# Designing a minibinder against ThsB

The target is the Thoeris protein ThsB, a TIR-like domain-containing protein from Planctomycetota.

Target sequence: MHDHADHDHDHGTDAGSPDSPGKDAAAPADYSADDVKVYLCFDPDQLACAEKLLEFPVVNRDLAAYVARVAASVDSHDAEPHRQAVREQLARANIVLCVISYLTAQSDWVNWELQTARELTPRPHFVGVLLHEHDEIPGPMRNAGGMFTRFRRQNVAEAIDWVMTEKKTTDDYTQWED

Starting binder sequence: MSPLPYEAHDARERIERLTNLTPEDRAEQLAEADELIAQYDEAEAAGDEKRAHRVFGRIDSLLHALRSMPSER

This is the structural model for those sequences.
């Protein structure tokens, strides 16, 4: 019943253009900076990195993401207002940007947020920022066509551009330069 | 637990070597780092390996955040 499995590849310009955009020279390339809606996903132990990422021009636009807390456990009934707030934020995002440290894959809140995002329709793109090259990628991000890169301003911008413009596969990509 | 990527106490020297901080900012960041290192030392002395690794994660996050500041424009 789902005809949404339209395997689009190459340029899906028709799929995303309700108007007649034409190729007028004022049109942005494939997207404008205002089209980037980032949800920032991180464990509280990486708050310093998260705050720095919000200073990156490509990340800080219409959407500020944060780790909500009212209780320690994501499964508790006391966390329900925060879970609902996260769902609402994720529904507005087209990119989930996750800070990945060596313990992040064990974070209950991070895993819940990533799993929730993975289940959305449309699903946001995944970008991971690895603090160290071999840090464990959280399970909900694996095999979802994500781009994983270093904690550097240029690398994050390139990763966001990549997921916004490249053909989608389920393969994960890592761009780790020296 | 995974081995740590560097010794927690090295973080202080790594912050001191950054060239993109004003003296005032450096002093503030060193004070924060020293506080975290003290918490790390407490966790290590208590044999609380999980807490020590979480505190190290905060130290490491601070260092990455500071290194990513634009240095020249």
């Amino acid at each position: 019943m789902h005809d949404h499995a339209d395997h689009d590849h190459d340029h899906g310009t028709d799929a995303g253009s309700p108007d007649s955009p034409g190729k007028d020279a004022a049109a942005p390339a494939d997207y404008s900076a205002d089209d980037v809606k980032v949800y920032l996903c991180f464990d509280p132990d990486q708050l310093a990195c998260a705050e720095k990422l919000l200073e990156f021009p490509v990340v800080n636009r219409d959407l500020a993401a944060y780790v909500a807390r009212v209780a320690a456990s994501v499964d508790s009934h006391d966390a329900e207002p925060h879970r609902q707030a996260v769902r609402e934020q994720l529904a507005r995002a087209n990119i989930v940007l996750c800070v990945i440290s060596y313990l992040t894959a064990q974070s209950d809140w991070v895993n819940w947020e990533l799993q929730t995002a993975r289940e959305l329709t449309p699903r946001p793109h995944f970008v991971g920022v690895l603090l160290h090259e071999h840090d464990e990628i959280p399970g909900p991000m694996r095999n979802a066509g994500g781009m994983f890169t270093r904690f550097r301003r240029q690398n994050v911008a390139e990763a966001i551009d990549w997921v916004m413009t490249e053909k989608k596969t389920t393969d994960d990509y890592t761009q780790w330069e020296d | 637990m995974s081995p740590l990527p560097y010794e927690a106490h090295d973080a202080r020297e790594r912050i001191e070597r950054l060239t993109n901080l004003t003296p005032e900012d450096r002093a503030e960041q060193l004070a924060e780092a020293d506080e975290l290192i003290a918490q790390y030392d407490e966790a290590e002395a208590a044999g609380d390996e999980k807490r020590a690794h979480r505190v190290f994660g905060r130290i490491d996050s601070l260092l990455h955040a500071l290194r990513s500041m634009p240095s020249e424009r």

All structures and binding outcomes here are computed, and none has been measured.

## Helix 3 opposite the target's D45

Problem: Do R to V at position 54 and L to M at position 62 improve the starting binder's fit?

Solution: No, predicted binding worsens sharply. On helix 3, V54 still rests against the target's D45 but loses arginine's salt bridge, while position 62 only grazes the target's A48 either way. A nonpolar branch may suit this acidic spot poorly, though neither substitution is tested alone. The starting design remains the current lead.

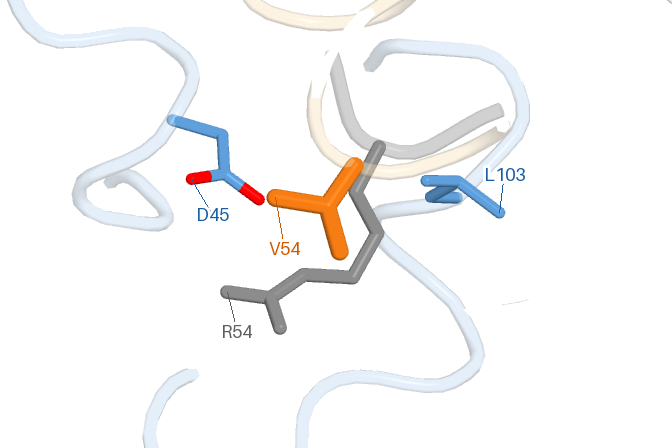
R to V at position 54 near the target's D45 and L103, with the old side chain gray, the new one orange and target residues blue. Here and below, any dashes link polar atoms that lie close in one sampled model; a bond that most other predictions lack is treated as absent in the text.

Problem: How does R to M at position 58 look for binding?

Solution: Poor; modelled binding deteriorates greatly. Both side chains lie against the target's D45, so the contacts alone do not explain it. Methionine probably misses the attraction that a positive charge feels toward aspartate.

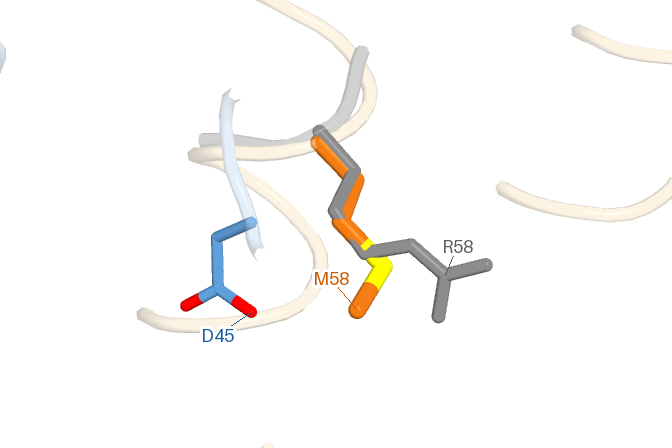
R to M at position 58, beside the target's D45.

## Helix 3 along the target's C49 and L131

Problem: What does H to V at position 64 do to affinity?

Solution: It raises predicted affinity. Histidine hydrogen-bonds to the backbone of the target's L131 and contacts L131 and H132. Valine keeps only the packing on L131 but reaches the target's C49 and F151, and the binder's A65 now meets C49 too. This nonpolar packing seems to outweigh the lost bond. The V64 design becomes the current lead.

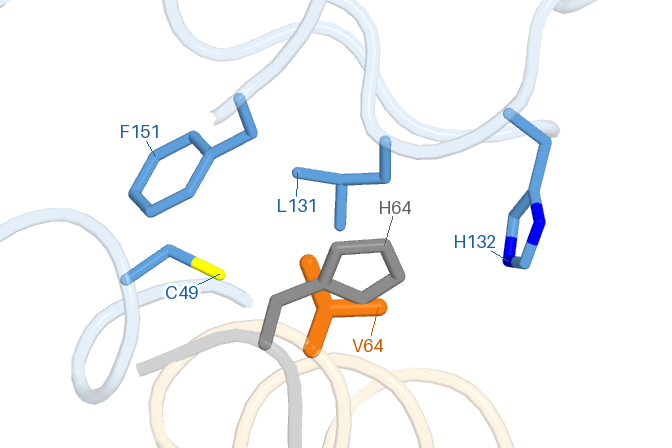
H to V at position 64, among the target's C49, L131, H132 and F151.

Problem: True or false: A to D at position 65 strengthens binding.

Solution: False; predicted binding is far weaker. Alanine nestles against the target's A48, C49 and K52, whereas the aspartate variant finds no reliable pose. Burying a charge there is probably costly, even with a lysine nearby.

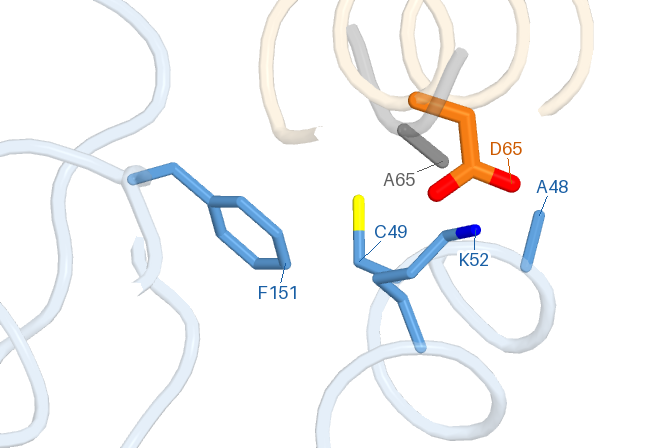
A to D at position 65, with the target's A48, C49, K52 and F151.

Problem: Is binding better or worse with D to V at position 60 and S to R at position 61?

Solution: Much worse, the prediction says. In the current lead, D60 hydrogen-bonds to the target's H132, and S61 to the backbone of its Q46 and C49. The variant cannot be placed with confidence. Arginine may be too large, but the loss of aspartate could also matter.

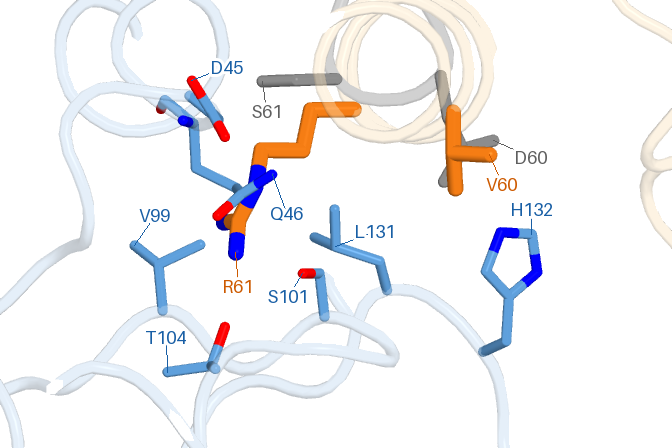
S to R at position 61 and D to V at position 60, laid onto the earlier design's pose near the target's Q46, L131 and H132.

## Along helix 3 and into the following loop

Problem: Do H to K at position 53 and E to Q at position 72 improve complementarity?

Solution: No, computed binding is about unchanged. K53 packs against the target's Y102 and keeps histidine's hydrogen bond to it, which uses the binder's backbone and so needs no particular side chain. Loop position 72 makes no lasting contact either way. The binder's R54 loses a salt bridge it had formed with the target's D43. The current lead stays.

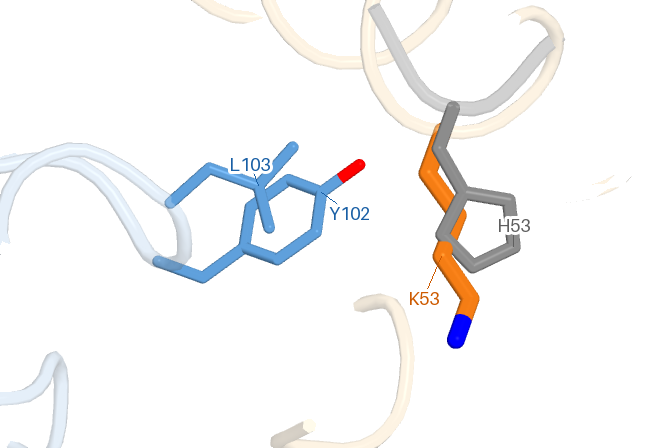
H to K at position 53, beside the target's Y102 and L103.

Problem: How do R to H at position 54 and S to Q at position 61 look?

Solution: Poor; expected binding falls steeply, and no dependable pose emerges. The pair replaces both the arginine that bridges to the target's D43 and D45 and the serine tucked against its backbone. Crowding by glutamine is plausible but not isolated.

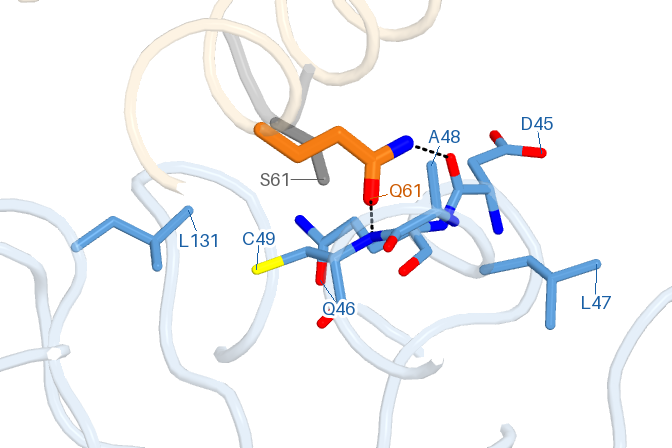
S to Q at position 61, with the target's D45 to C49 and L131.

Problem: What do R to N at position 58 and M to W at position 69 do to affinity?

Solution: They lower predicted affinity greatly. N58 hydrogen-bonds to the backbone of the target's D45, and W69 packs on the target's K52 and E55, where methionine only brushed K52. But the binder shifts: its Q29 and E32 gain bonds to K52, while its L4, R54 and G57 lose contacts with the target's Y102, D43 and Q46, respectively. The missing charge, the bulky ring or both could be responsible.

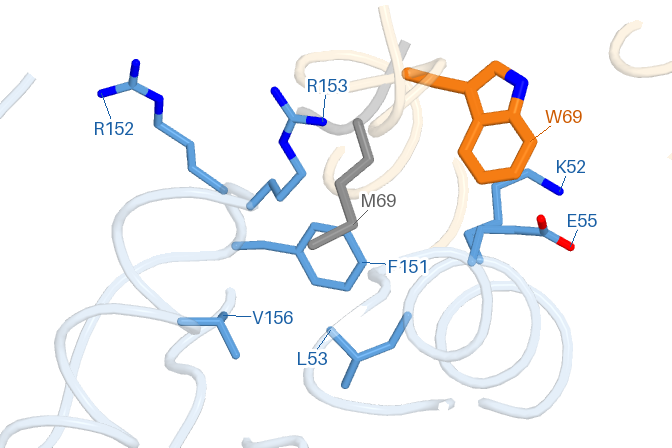
M to W at position 69, near the target's K52, E55 and F151.

Problem: True or false: R to Q at position 54 with M to A at position 69 strengthens binding.

Solution: False; modelled binding is essentially unchanged. Q54 gives up the salt bridges and hardly reaches the target's D45, and A69, like methionine, just skims its K52. The binder's P5 and H53 gain contacts around the target's Y102 and L103, perhaps compensating. The salt bridges at position 54 are therefore dispensable here. The current lead stays.

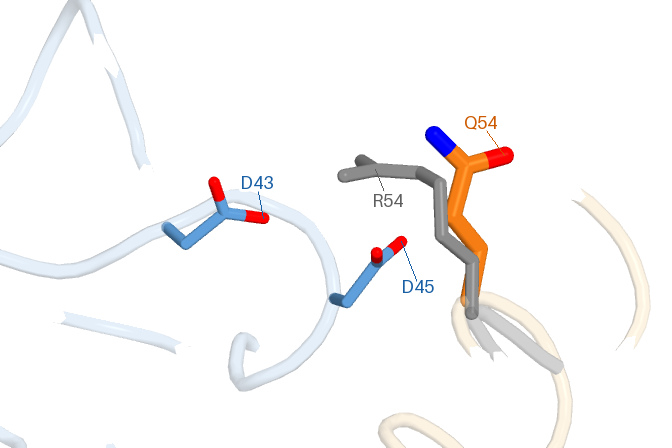
R to Q at position 54, opposite the target's D43 and D45.

## Around the target's Q46 to K52

Problem: Does binding get better or worse with L to M at position 4 and S to I at position 61?

Solution: Far worse, by prediction. The binder's L4, in a loop, ordinarily leans on the target's Y102, but this variant has no convincing pose. Suspicion falls on position 61, enlarged again, although position 4 changes too.

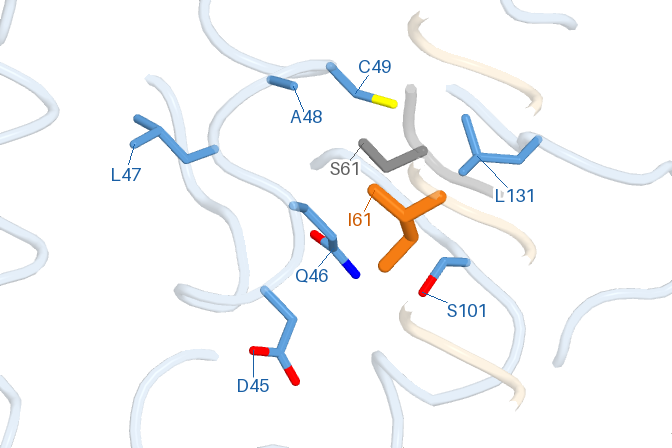
S to I at position 61, with the target's D45 to C49, S101 and L131.

Problem: Does S to A at position 61 improve the fit?

Solution: No, predicted binding stays about level. Alanine still packs against the target's Q46 without serine's hydrogen bonds, suggesting that small size matters more than the hydroxyl. The current lead keeps serine.

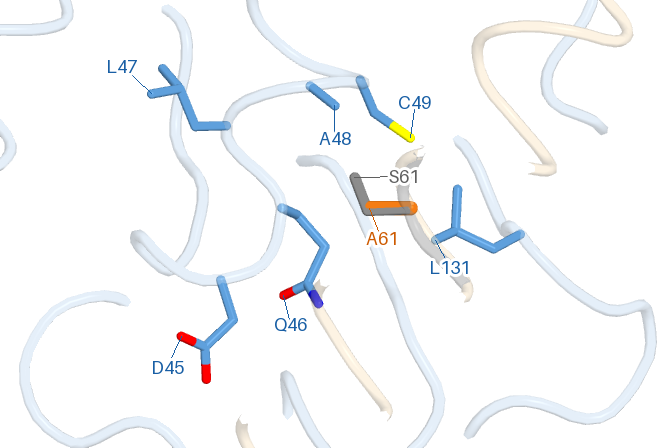
S to A at position 61, with the target's D45 to C49 and L131.

Problem: How do A to L at position 65 and M to F at position 69 look?

Solution: Unremarkable, with computed binding little changed. L65 keeps alanine's contacts and adds the target's F151, while F69 packs on the target's K52, F56 and F151. Other contacts rearrange, with the binder's R54 losing its salt bridges, so gains and losses may cancel. Neither substitution is kept.

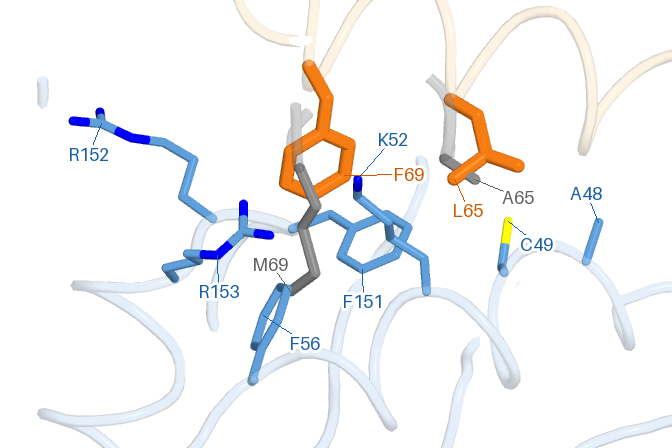
A to L at position 65 and M to F at position 69, near the target's A48, C49, K52, F56 and F151.

Problem: What does S to L at position 61 do to affinity?

Solution: It lowers predicted affinity drastically, leaving no trustworthy pose. This time the substitution stands alone. Since alanine manages without serine's bonds to the target's Q46 and C49, bulk is the likely trouble, as it may be for arginine, glutamine and isoleucine.

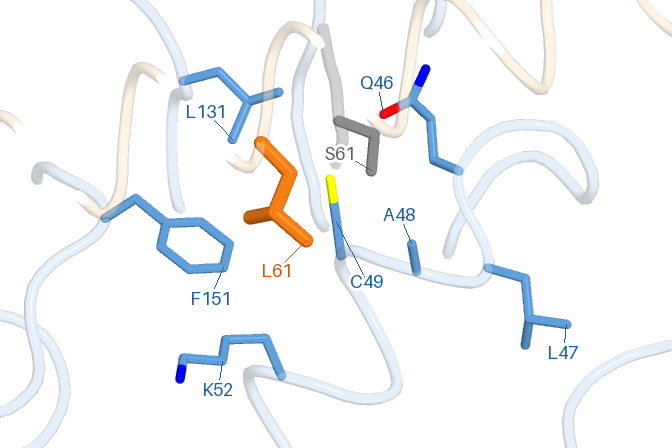
S to L at position 61, near the target's Q46 to C49 and L131.

## From the target's Y102 to F151

Problem: True or false: F to L at position 56 with A to W at position 65 strengthens binding.

Solution: False; modelled binding is much weaker. L56 largely loses phenylalanine's packing on the target's Y102. W65 keeps alanine's contacts and adds the target's F151, but the binder's S61 loses its bond to the target's Q46. Tryptophan may be too big where leucine fitted, though position 56 could share the blame.

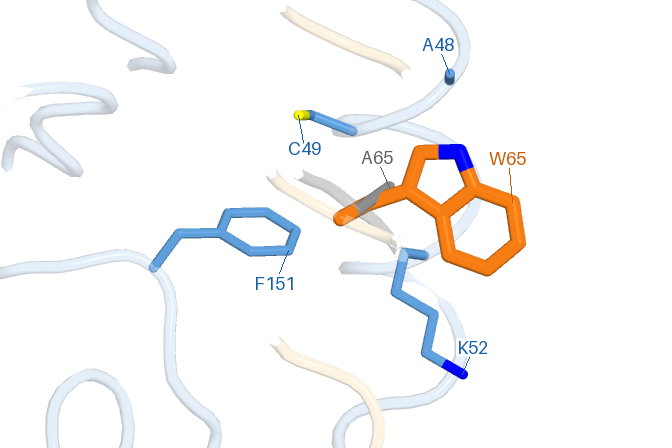
A to W at position 65, against the target's A48, C49, K52 and F151.

Problem: Is binding better or worse with V to E at position 64?

Solution: Most likely neither, according to the prediction. Glutamate leaves the target's C49 and F151, but packs on its L131 and H132 and forms a salt bridge with its R152. The charge pair apparently repays the lost packing. Valine stays.

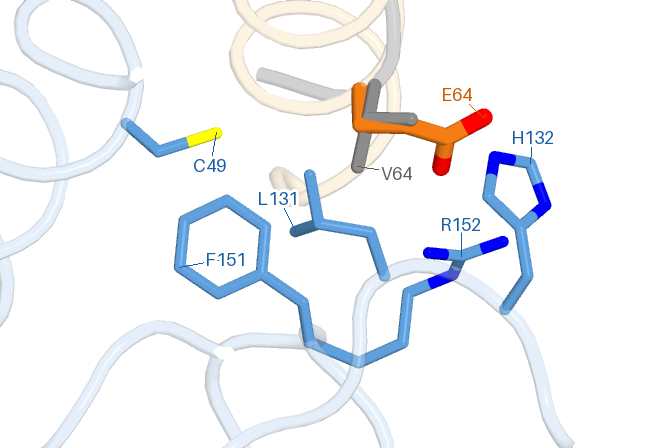
V to E at position 64, among the target's C49, L131, H132, F151 and R152.

## The margins near the target's A48, E51, Y102 and D45

Problem: Does L to V at position 62 improve complementarity?

Solution: No, expected binding is about the same. Both side chains only graze the target's A48, so there is probably little to gain or lose. The current lead stands.

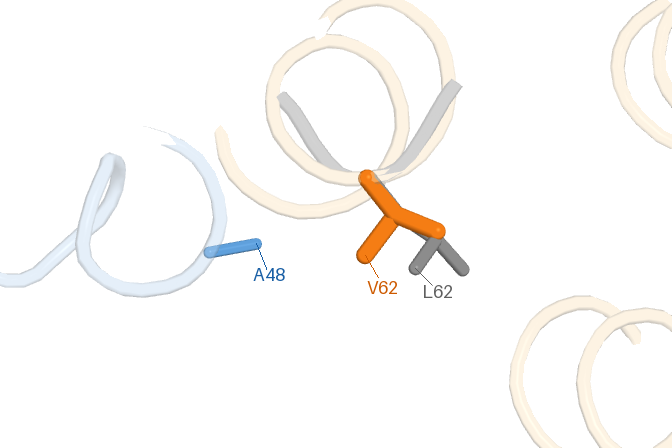
L to V at position 62, beside the target's A48.

Problem: How do E to R at position 32 and F to M at position 56 look?

Solution: Promising: predicted binding improves. On helix 2, R32 forms a salt bridge with the target's E51, where glutamate had no stable partner. M56 makes less contact with the target's Y102 than phenylalanine did, but the binder's P3, L4 and H53 gain packing on the target's Y102, H132 and L103, respectively. Either substitution may contribute, and both enter the current lead.

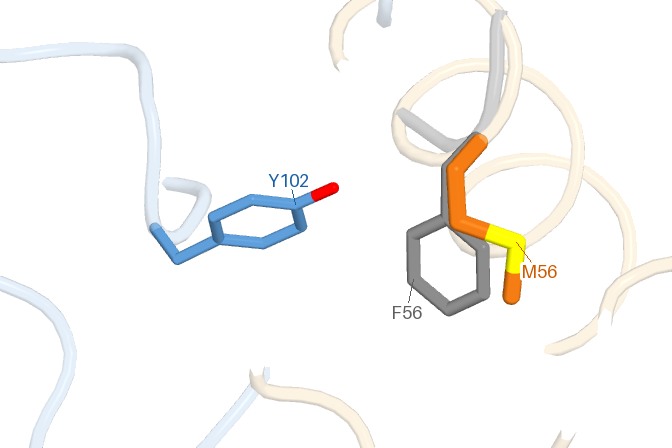
F to M at position 56, beside the target's Y102.

Problem: What do M to L at position 56 and R to H at position 58 do to affinity?

Solution: They lower computed affinity substantially. H58 still touches the target's D45 but lacks the salt bridge that arginine makes in the current lead. L56, like methionine, scarcely meets the target's Y102, and the binder's H53 loses its packing on Y102 and L103. The lost charge fits the earlier results at position 58, though leucine may also hurt. Neither is kept.

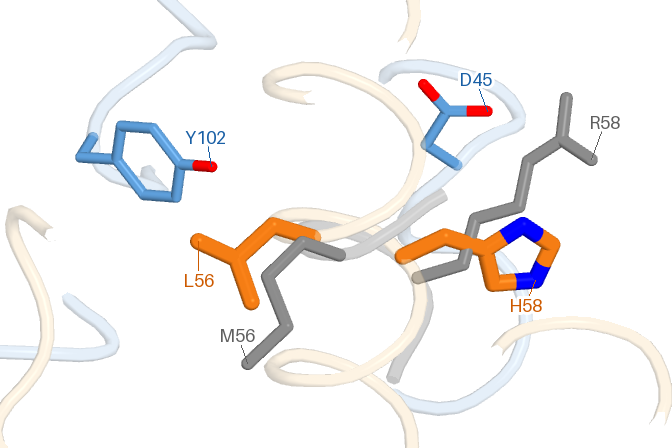
R to H at position 58 and M to L at position 56, with the target's D45 and Y102.

## What this target wants

The best design carries E to R at position 32, F to M at position 56 and H to V at position 64. It has a confidently modelled interface and is predicted to bind better than the start.

Final binder sequence: MSPLPYEAHDARERIERLTNLTPEDRAEQLARADELIAQYDEAEAAGDEKRAHRVMGRIDSLLVALRSMPSER

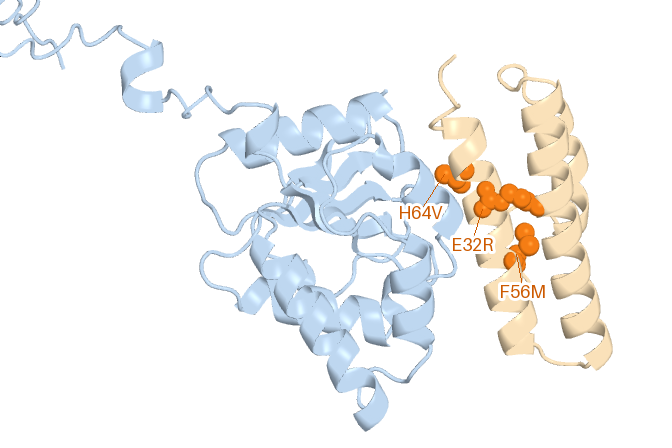
The final complex, with the target pale blue, the binder pale orange and side chains that differ from the start as orange spheres.

The predictions favor an interface carried by helix 3, with arginine at position 58 facing the target's D45 and a small serine or alanine at position 61. At position 64 they favor valine against the target's C49, L131 and F151, with glutamate toward R152 about as good. Position 65 suits alanine and tolerates leucine, tested alongside F69. R32, opposite the target's E51, and M56 are favored as a pair. The binder's P3, L4 and H53 pack around the target's Y102, and its D60 bonds to the target's H132, though their separate worth is untested.

The predictions argue against bulk at position 61, aspartate at position 65 and removing the charge at position 58. Valine or histidine at position 54, leucine at 56 and tryptophan at 65 or 69 also warrant caution, but each appears only in paired substitutions.